# Minibinder designs against Arabidopsis dirigent protein 21

The target is dirigent protein 21 from Arabidopsis thaliana.

Target sequence: ATITESKSFSTTVKAPYPGHKPDKLTHLHFYFHDIVSGDKPTSVQVANGPTTNSSATGFGLVAVVDDKLTVGPEITSEEVGRAQGMYASADQNKLGLLMAFNLVFTKGKFSDSTVAMYGRNPVLSKVREMPIIGGTGAFRFGRGYALAKTLVFNITSGDAVVEYNVYIWH

Starting binder sequence: GEEEIKKELKKIEALAYSLVKKLETLDEIVEAAGGSDDEDIKKEYKRKDKALFKTLKEFMKSFRKLQAAGAKPKNDQMMVSIFQ

Co-folded model of the target and the binder:
């Protein structure tokens, strides 16, 4: 029978993606708020490794994150999106996090678009670079990088306010 | 207690600044090397990297004393999130 002629797991054509060549560089500037303290944390530890509690780097811990992204450094400033994903302490000797996040925008012309950030965050560096490996909506086929800079150390709470500058070709 | 927490907060703050400074030194060594494979540069890097790790151990000790004295938050996530 020919029913398989109209059904196919895959079809490949030789074509550029219509109407899409990366010809725009978009710069996004926002503040990332990682709230680990208090009664309503937005970032929670969900796992340990067998040696996390004795590791100098917390090696093996995993946290799941739904963090507010804001226009200004104050958490009460206008929300522009969410950072949703996880980080893990993935370095036994230096304090380095695996960052795996969707940056989900909720304002402006990029509302409902996302960028995917997957990289290494060497948190003790002044400025940390992590790649943007893709996106959705306006950022489909997007590639770029994110620069993260800690605004202030908050030793008492453990909460973090991190300035992000994201550059995306799309 | 409260006095112990204040003491550990001052110590952990000093250790945090020391960690940042030590990492800056390592970054400077790598930048100055420019991809060189000089054995003296490798040796200096290794020595300073070892010192950084030692300071991180001291930071972790201080952090756990802060936890034991009742400071919030009380999980290991705080240790890594402070520096984000």
């Amino acid at each position: 029978a020919t029913i398989t002629e109209s059904k196919s797991f895959s079809t490949t054509v030789k074509a550029p993606y219509p109407g899409h060549k990366p010809d725009k560089l978009t710069h996004l500037h926002f503040y990332f708020h990682d709230i680990v303290s208090g009664d309503k944390p937005t970032s929670v530890q969900v796992a340990n490794g067998p040696t996390t509690n004795s590791s100098a780097t917390g090696f093996g811990l995993v946290a799941v994150v739904d963090d507010k992204l804001t226009v200004g450094p104050e958490i009460t400033s206008e929300e522009v999106g969410r950072a949703q994903g996880m980080y893990a302490s993935a370095d036994q000797n230096k304090l380095g996090l695996l960052m795996a996040f969707n940056l989900v925008f909720t304002k402006g012309k990029f509302s409902d678009s996302t960028v995917a950030m997957y990289g290494r965050n060497p948190v003790l560096s002044k400025v940390r670079e992590m790649p943007i490996i893709g996106g959705t909506g306006a950022f489909r086929f997007g590639r770029g990088y994110a620069l993260a800079k800690t605004l202030v150390f908050n030793i008492t709470s453990g909460d973090a306010v991190v300035e992000y500058n994201v550059y995306i070709w799309h | 207690g409260e006095e112990e927490i204040k003491k550990e907060l001052k110590k952990i703050e000093a250790l945090a600044y020391s960690l940042v400074k030590k990492l800056e030194t390592l970054d400077e060594i790598v930048e100055a090397a420019g991809g060189s494979d000089d054995e003296d540069i490798k040796k200096e890097y290794k020595r300073k990297d070892k010192a950084l790790f030692k300071t991180l151990k001291e930071f972790m000790k201080s952090f756990r004393k802060l936890q034991a004295a009742g400071a919030k938050p009380k999980n290991d996530q705080m240790m890594v999130s402070i520096f984000q």

Every structure and binding effect described here is a computational prediction, not a measurement.

## The binder's second helix

The first design mutates binder Phe53 to Leu, and is predicted to bind less tightly than the starting design. Phe53 rests against target loop residues Ala56 and Asn93, whereas the Leu variant has no reliable placement on the target. The broad aromatic ring may fill this spot better than a smaller, branched side chain. Phe53 stays.

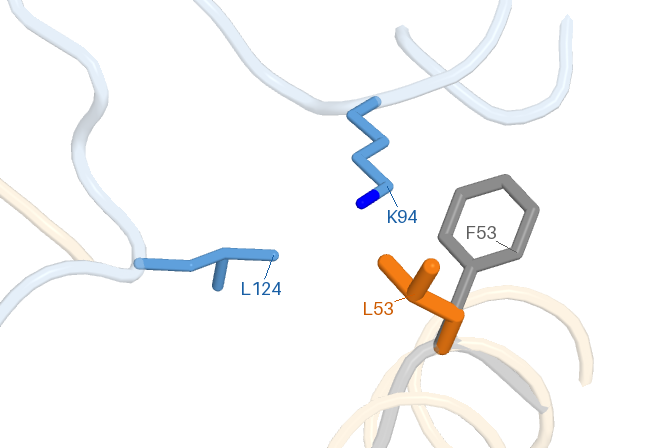
Binder Phe53 to Leu, with the old binder laid onto the new pose, showing the old side chain in gray, the new one in orange, and target Lys94 and Leu124 in blue. Dashes in these pictures mark polar contacts in a single prediction; the text counts only contacts that most of the models share.

In this model, mutating binder Leu56 to Asp appears to make the starting design worse at binding. Leu56 only grazes target Ala56, yet with Asp the position of the whole binder becomes uncertain. So light a contact hardly explains the loss. Asp may instead unsettle the binder itself, being charged and poor at forming helices. Leu56 stays.

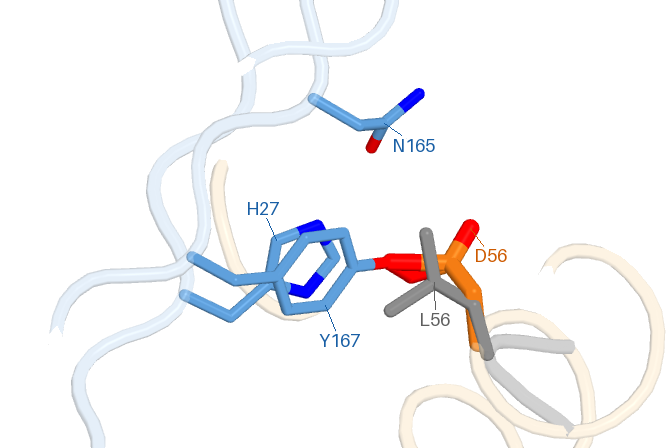
Binder Leu56 to Asp, with the old binder laid onto the new pose and target His27, Asn165 and Tyr167 drawn.

## The third helix, the loop before it and the first helix

The variant with binder Lys72 mutated to Leu is computed to bind more strongly than the starting design. In this loop, Lys only brushes target Thr156, while Leu settles against it, plausibly because a nonpolar side chain suits the threonine methyl group. Elsewhere, binder Phe59 gains contact with target Ile155, and binder Ser81 loses its hydrogen bond to target Asp34. Leu72 is carried forward in what is now the best design so far.

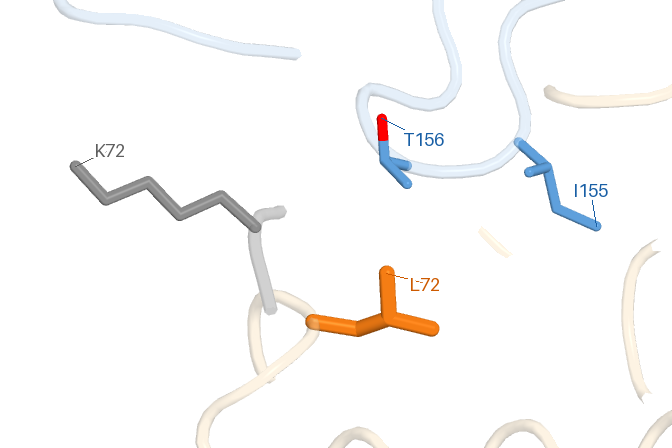
Binder Lys72 to Leu, with target Ile155 and Thr156.

Mutating binder Gln77 to Leu probably loosens predicted binding relative to the best design so far. From the third helix, Gln77 lies against target Val36, Val44, Gln45, Ala63 and Tyr87, and its side chain hydrogen bonds to Ser43, Tyr87 and the Gln45 backbone. Leu keeps much of the packing and a main-chain bond to target Gln45, but cannot make the side-chain bonds. Binder Val80 also loses target Leu97, and binder Phe83 its backbone bond to target Thr150, so Leu may shift how this helix sits. New first-helix contacts do not compensate, and Gln77 stays.

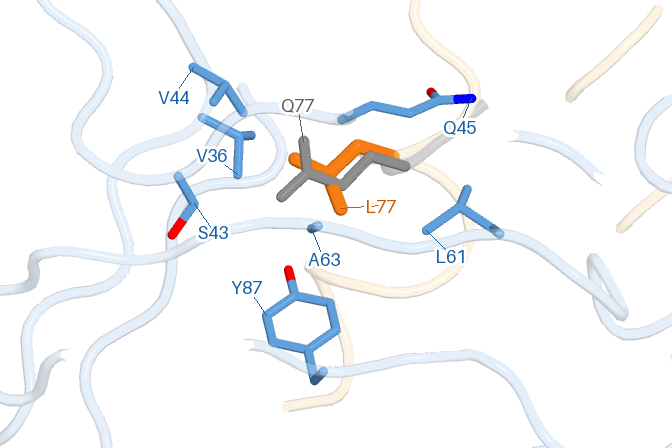
Binder Gln77 to Leu, with target residues including Ser43, Gln45 and Tyr87.

Together, binder Leu23 to Ile and Ile82 to Tyr appear in this model to bind worse than the best design so far. In the first helix, Ile23 keeps Leu's contact with target Leu124 but loses Ser125. Tyr82 retains target Ile155 and Gly158, reaches Phe153 and hydrogen bonds to the Ile155 backbone. Although polar contacts also form elsewhere, binder Phe59, Met60 and Val80 lose nonpolar packing, which may outweigh the gains. Neither mutation can be blamed alone, and both are dropped.

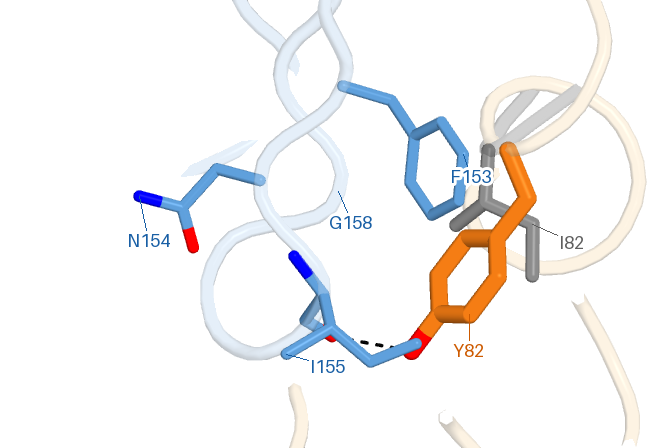
Binder Ile82 to Tyr, with target Phe153, Asn154, Ile155 and Gly158.

With binder Gln77 mutated to Ala, the variant is expected to bind about as strongly as the best design so far. Ala gives up Gln's hydrogen bonds and only skims the same target patch, while binder Ala16, Leu56 and Asn75 pick up contacts. Lost hydrogen bonds alone therefore cannot explain the Leu77 result. The site may accept a fitted polar group or a small residue more readily than branched nonpolar bulk. Gln77 is retained.

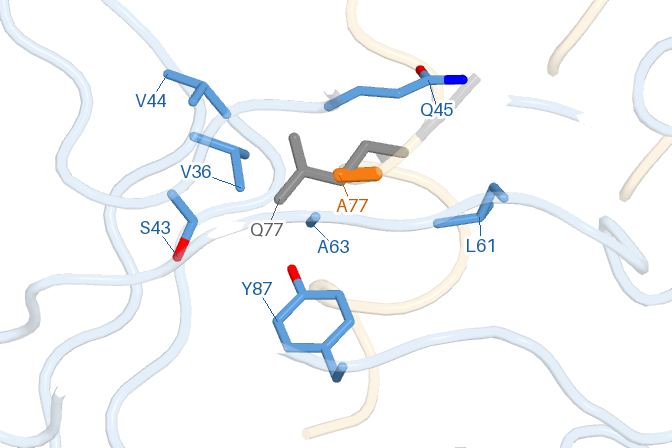
Binder Gln77 to Ala, with target residues including Val36, Gln45, Ala63 and Tyr87.

Pairing binder Val20 to Lys with Met78 to Ala probably makes predicted binding slightly tighter than in the best design so far. Val20 has no consistent partner, whereas the longer Lys reaches target Phe153, perhaps laying its methylene groups on the ring. Ala78 gives up most of Met's contact with target Thr156, Ser157 and Gly158. Meanwhile, binder Ser81 regains its bond to target Asp34, and the backbone of binder Asp76 bonds to target Gln45. The small gain cannot be assigned to either mutation, and both are carried forward.

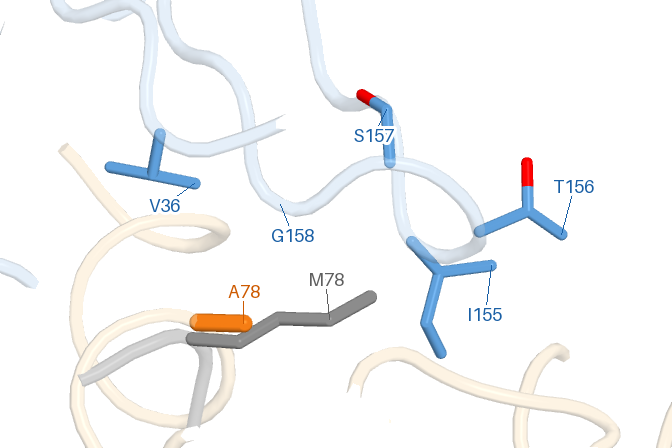
Binder Met78 to Ala, with target residues including Thr156, Ser157 and Gly158.

In this model, binder Pro73 to Asn appears to bind no better or worse than the best design so far. Pro lightly touches target Thr156 and Ser157. Asn hydrogen bonds to the backbones of target Val36 and Ser157, and its main chain pairs with that of Thr156. These bonds may merely repay the cost of a more flexible loop and the lost bond between binder Asp76 and target Gln45. Pro73 stays.

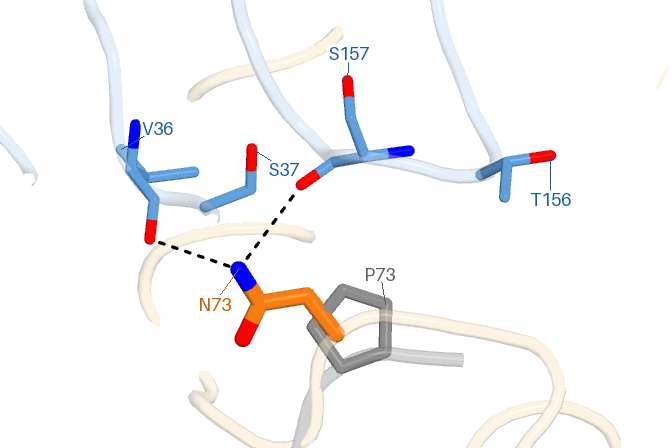
Binder Pro73 to Asn, with target Val36, Ser37, Thr156 and Ser157.

## Acidic positions and the face of the first helix

The variant combining binder Asp49 to Glu and Asp76 to Trp is predicted to bind far less strongly than the best design so far. Asp49, in the second helix, forms a salt bridge with target Lys94, while Asp76 touches target Thr52 and bonds through its backbone to Gln45. The variant has no dependable bound arrangement. Glu could misplace the charge, or Trp could be too bulky, but the effects cannot be separated. Neither is kept.

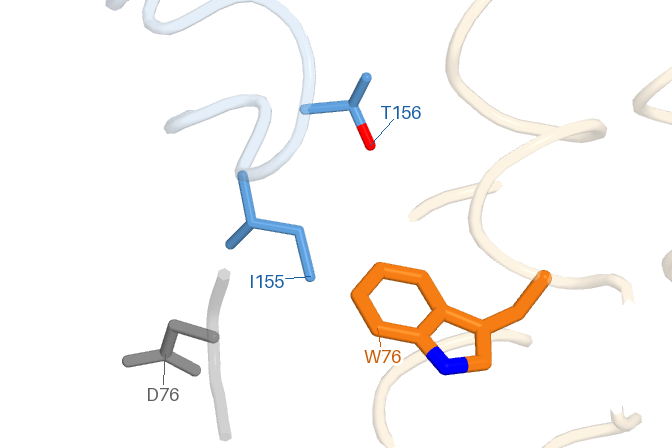
Binder Asp76 to Trp, with the old binder laid onto the new pose and target Ile155 and Thr156 drawn.

Mutating binder Lys20 to Tyr probably leaves computed binding about as tight as in the best design so far. Lys leans on target Phe153, whereas Tyr lies against target Lys126 and hydrogen bonds to it. Binder Glu24 also gains a salt bridge to that lysine. The position seems to accept different long side chains, trading one partner for another. Lys20 stays.

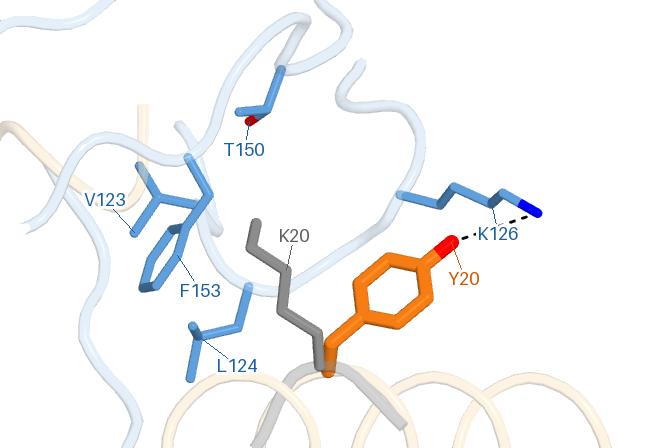
Binder Lys20 to Tyr, with target residues including Lys126 and Phe153.

In this model, binder Leu23 to Gln appears to bind far better than the best design so far. Gln contacts target Leu124 and Ser125 just as Leu does, so its own partners do not explain the gain. Elsewhere, binder Asp27 now hydrogen bonds to target Ser125, binder Tyr45 bonds to target Lys94, and binder Leu56 closes onto target Ala56, although binder Val80 loses target Leu95. An unbranched side chain with a polar tip may suit this partly polar loop and let the helices seat better. Gln23 is carried forward.

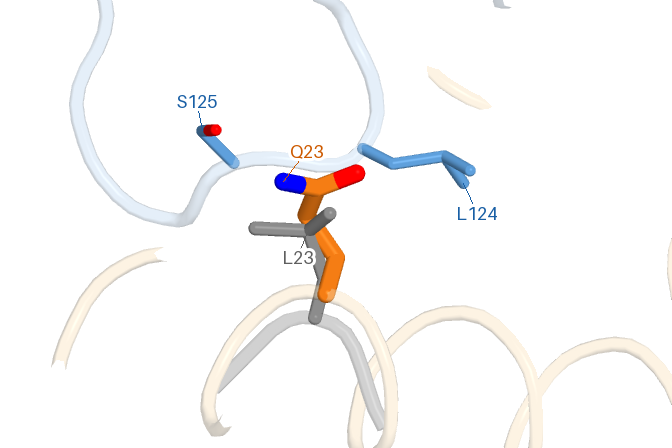
Binder Leu23 to Gln, with target Leu124 and Ser125.

## The binder's C-terminal segment and the target's strands

The variant with binder Pro73 to Thr and Gln84 to Met is modelled as binding about as strongly as the best design so far. Thr73 makes lighter contact than Pro with target Ser157. At the binder's last residue, Met loses Gln's hydrogen bond to target Asp34 but extends its packing beyond target Leu97 to Phe32, Tyr87 and Met99. Its backbone bonds to target Arg128 and Thr150 persist. Gains and losses may cancel, and neither mutation is kept.

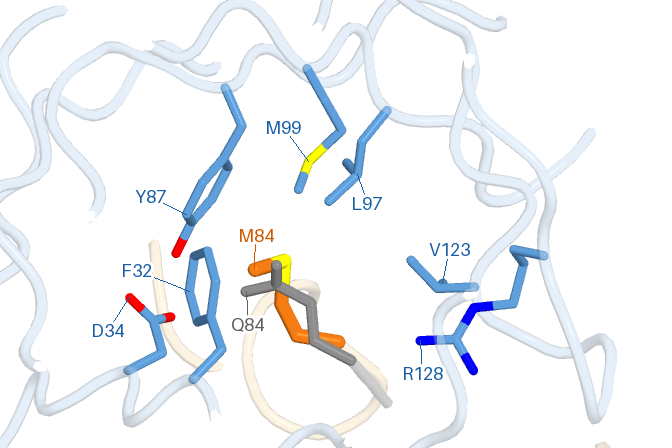
Binder Gln84 to Met, with target residues including Phe32, Asp34, Tyr87, Leu97 and Met99.

Mutating binder Ser81 to His is expected to loosen binding relative to the best design so far. Both residues hydrogen bond to target Asp34 and the Gly158 backbone, and His also presses against target Asp34, Val36, Tyr87 and Asp159. Contacts rearrange elsewhere, with binder Leu72 losing target Ile155 and binder Asp76 losing target Thr52. The ring may crowd a site where a small hydroxyl already suffices. Ser81 stays.

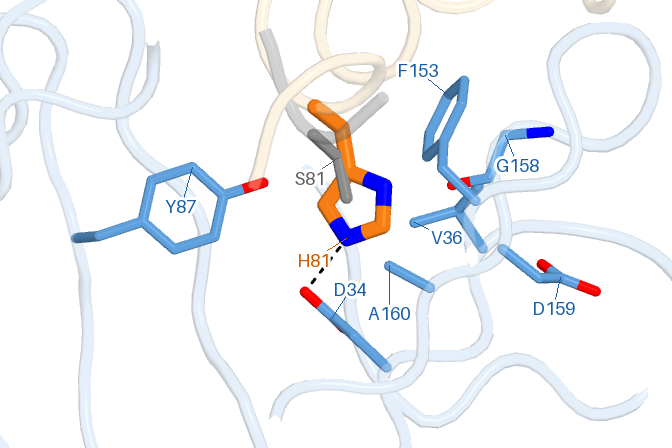
Binder Ser81 to His, with target residues including Asp34, Val36, Tyr87 and Gly158.

In this model, binder Asp76 to Gln appears neither better nor worse at binding than the best design so far. Gln preserves the backbone bond to target Gln45 and the contact with Thr52, and also reaches target Asn53. A negative charge thus seems unnecessary here, making its removal an unlikely cause of the large predicted loss with Glu49 and Trp76. Asp76 stays.

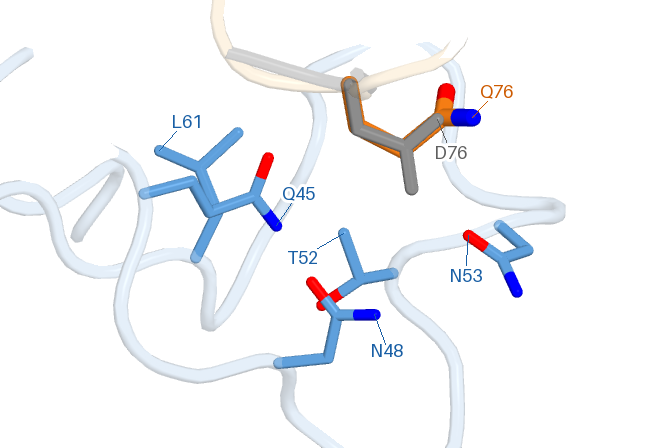
Binder Asp76 to Gln, with target residues including Gln45, Thr52 and Asn53.

With binder Gln84 mutated to Phe, the variant is predicted to bind about as strongly as the best design so far. Like Met, Phe nestles among target Phe32, Tyr87, Leu97 and Met99 and keeps the backbone bonds. Target Asp34, however, loses its hydrogen bonds to both this position and binder Ser81. Added nonpolar contact plausibly balances lost polar contact. Gln84 stays.

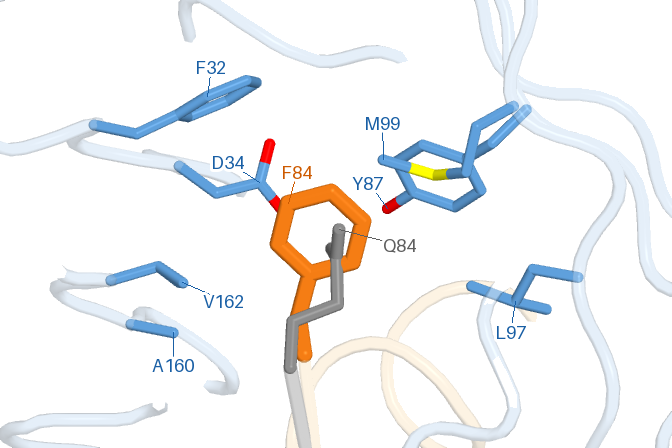
Binder Gln84 to Phe, with target residues including Phe32, Asp34, Tyr87, Leu97 and Met99.

## The whole interface

The best design overall carries Val20 to Lys, Leu23 to Gln, Lys72 to Leu and Met78 to Ala, and is predicted to bind far better than the starting design.

Final binder sequence: GEEEIKKELKKIEALAYSLKKKQETLDEIVEAAGGSDDEDIKKEYKRKDKALFKTLKEFMKSFRKLQAAGALPKNDQAMVSIFQ

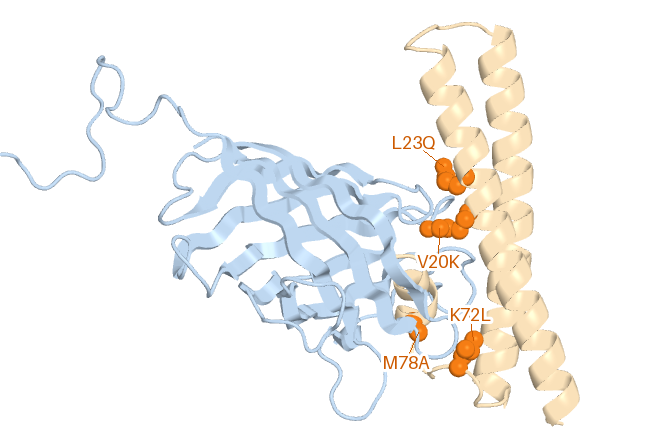
The final complex, with the target in pale blue, the binder in pale orange and side chains that differ from the start as orange spheres.

The predictions favor a binder whose third helix and tail lie against the target's strands and adjoining loops. Nonpolar binder Val80, Ile82 and Phe83 cover target Leu61, Leu95, Leu97, Val123, Leu124 and Ile155, while a small hydrogen bond donor at binder position 81 meets target Asp34. Binder position 84 makes its backbone bonds with Gln, Met or Phe. Position 77 accepts Gln or Ala, and position 76 Asp or Gln.

Around this core, the predictions favor binder Gln23 beside target Leu124 and Ser125, nonpolar binder Leu72 against target Thr156, and keeping binder Phe53 and Leu56 by target Ala56. A long side chain at binder position 20, paired with a small one at 78, adds a slight predicted benefit.

In the binder, the predictions disfavor Leu at 53 or 77, Asp at 56 and His at 81, as well as Ile23 with Tyr82 and, most strongly, Glu49 with Trp76. A larger side chain that touches more of the target is not, for that reason alone, predicted to bind better.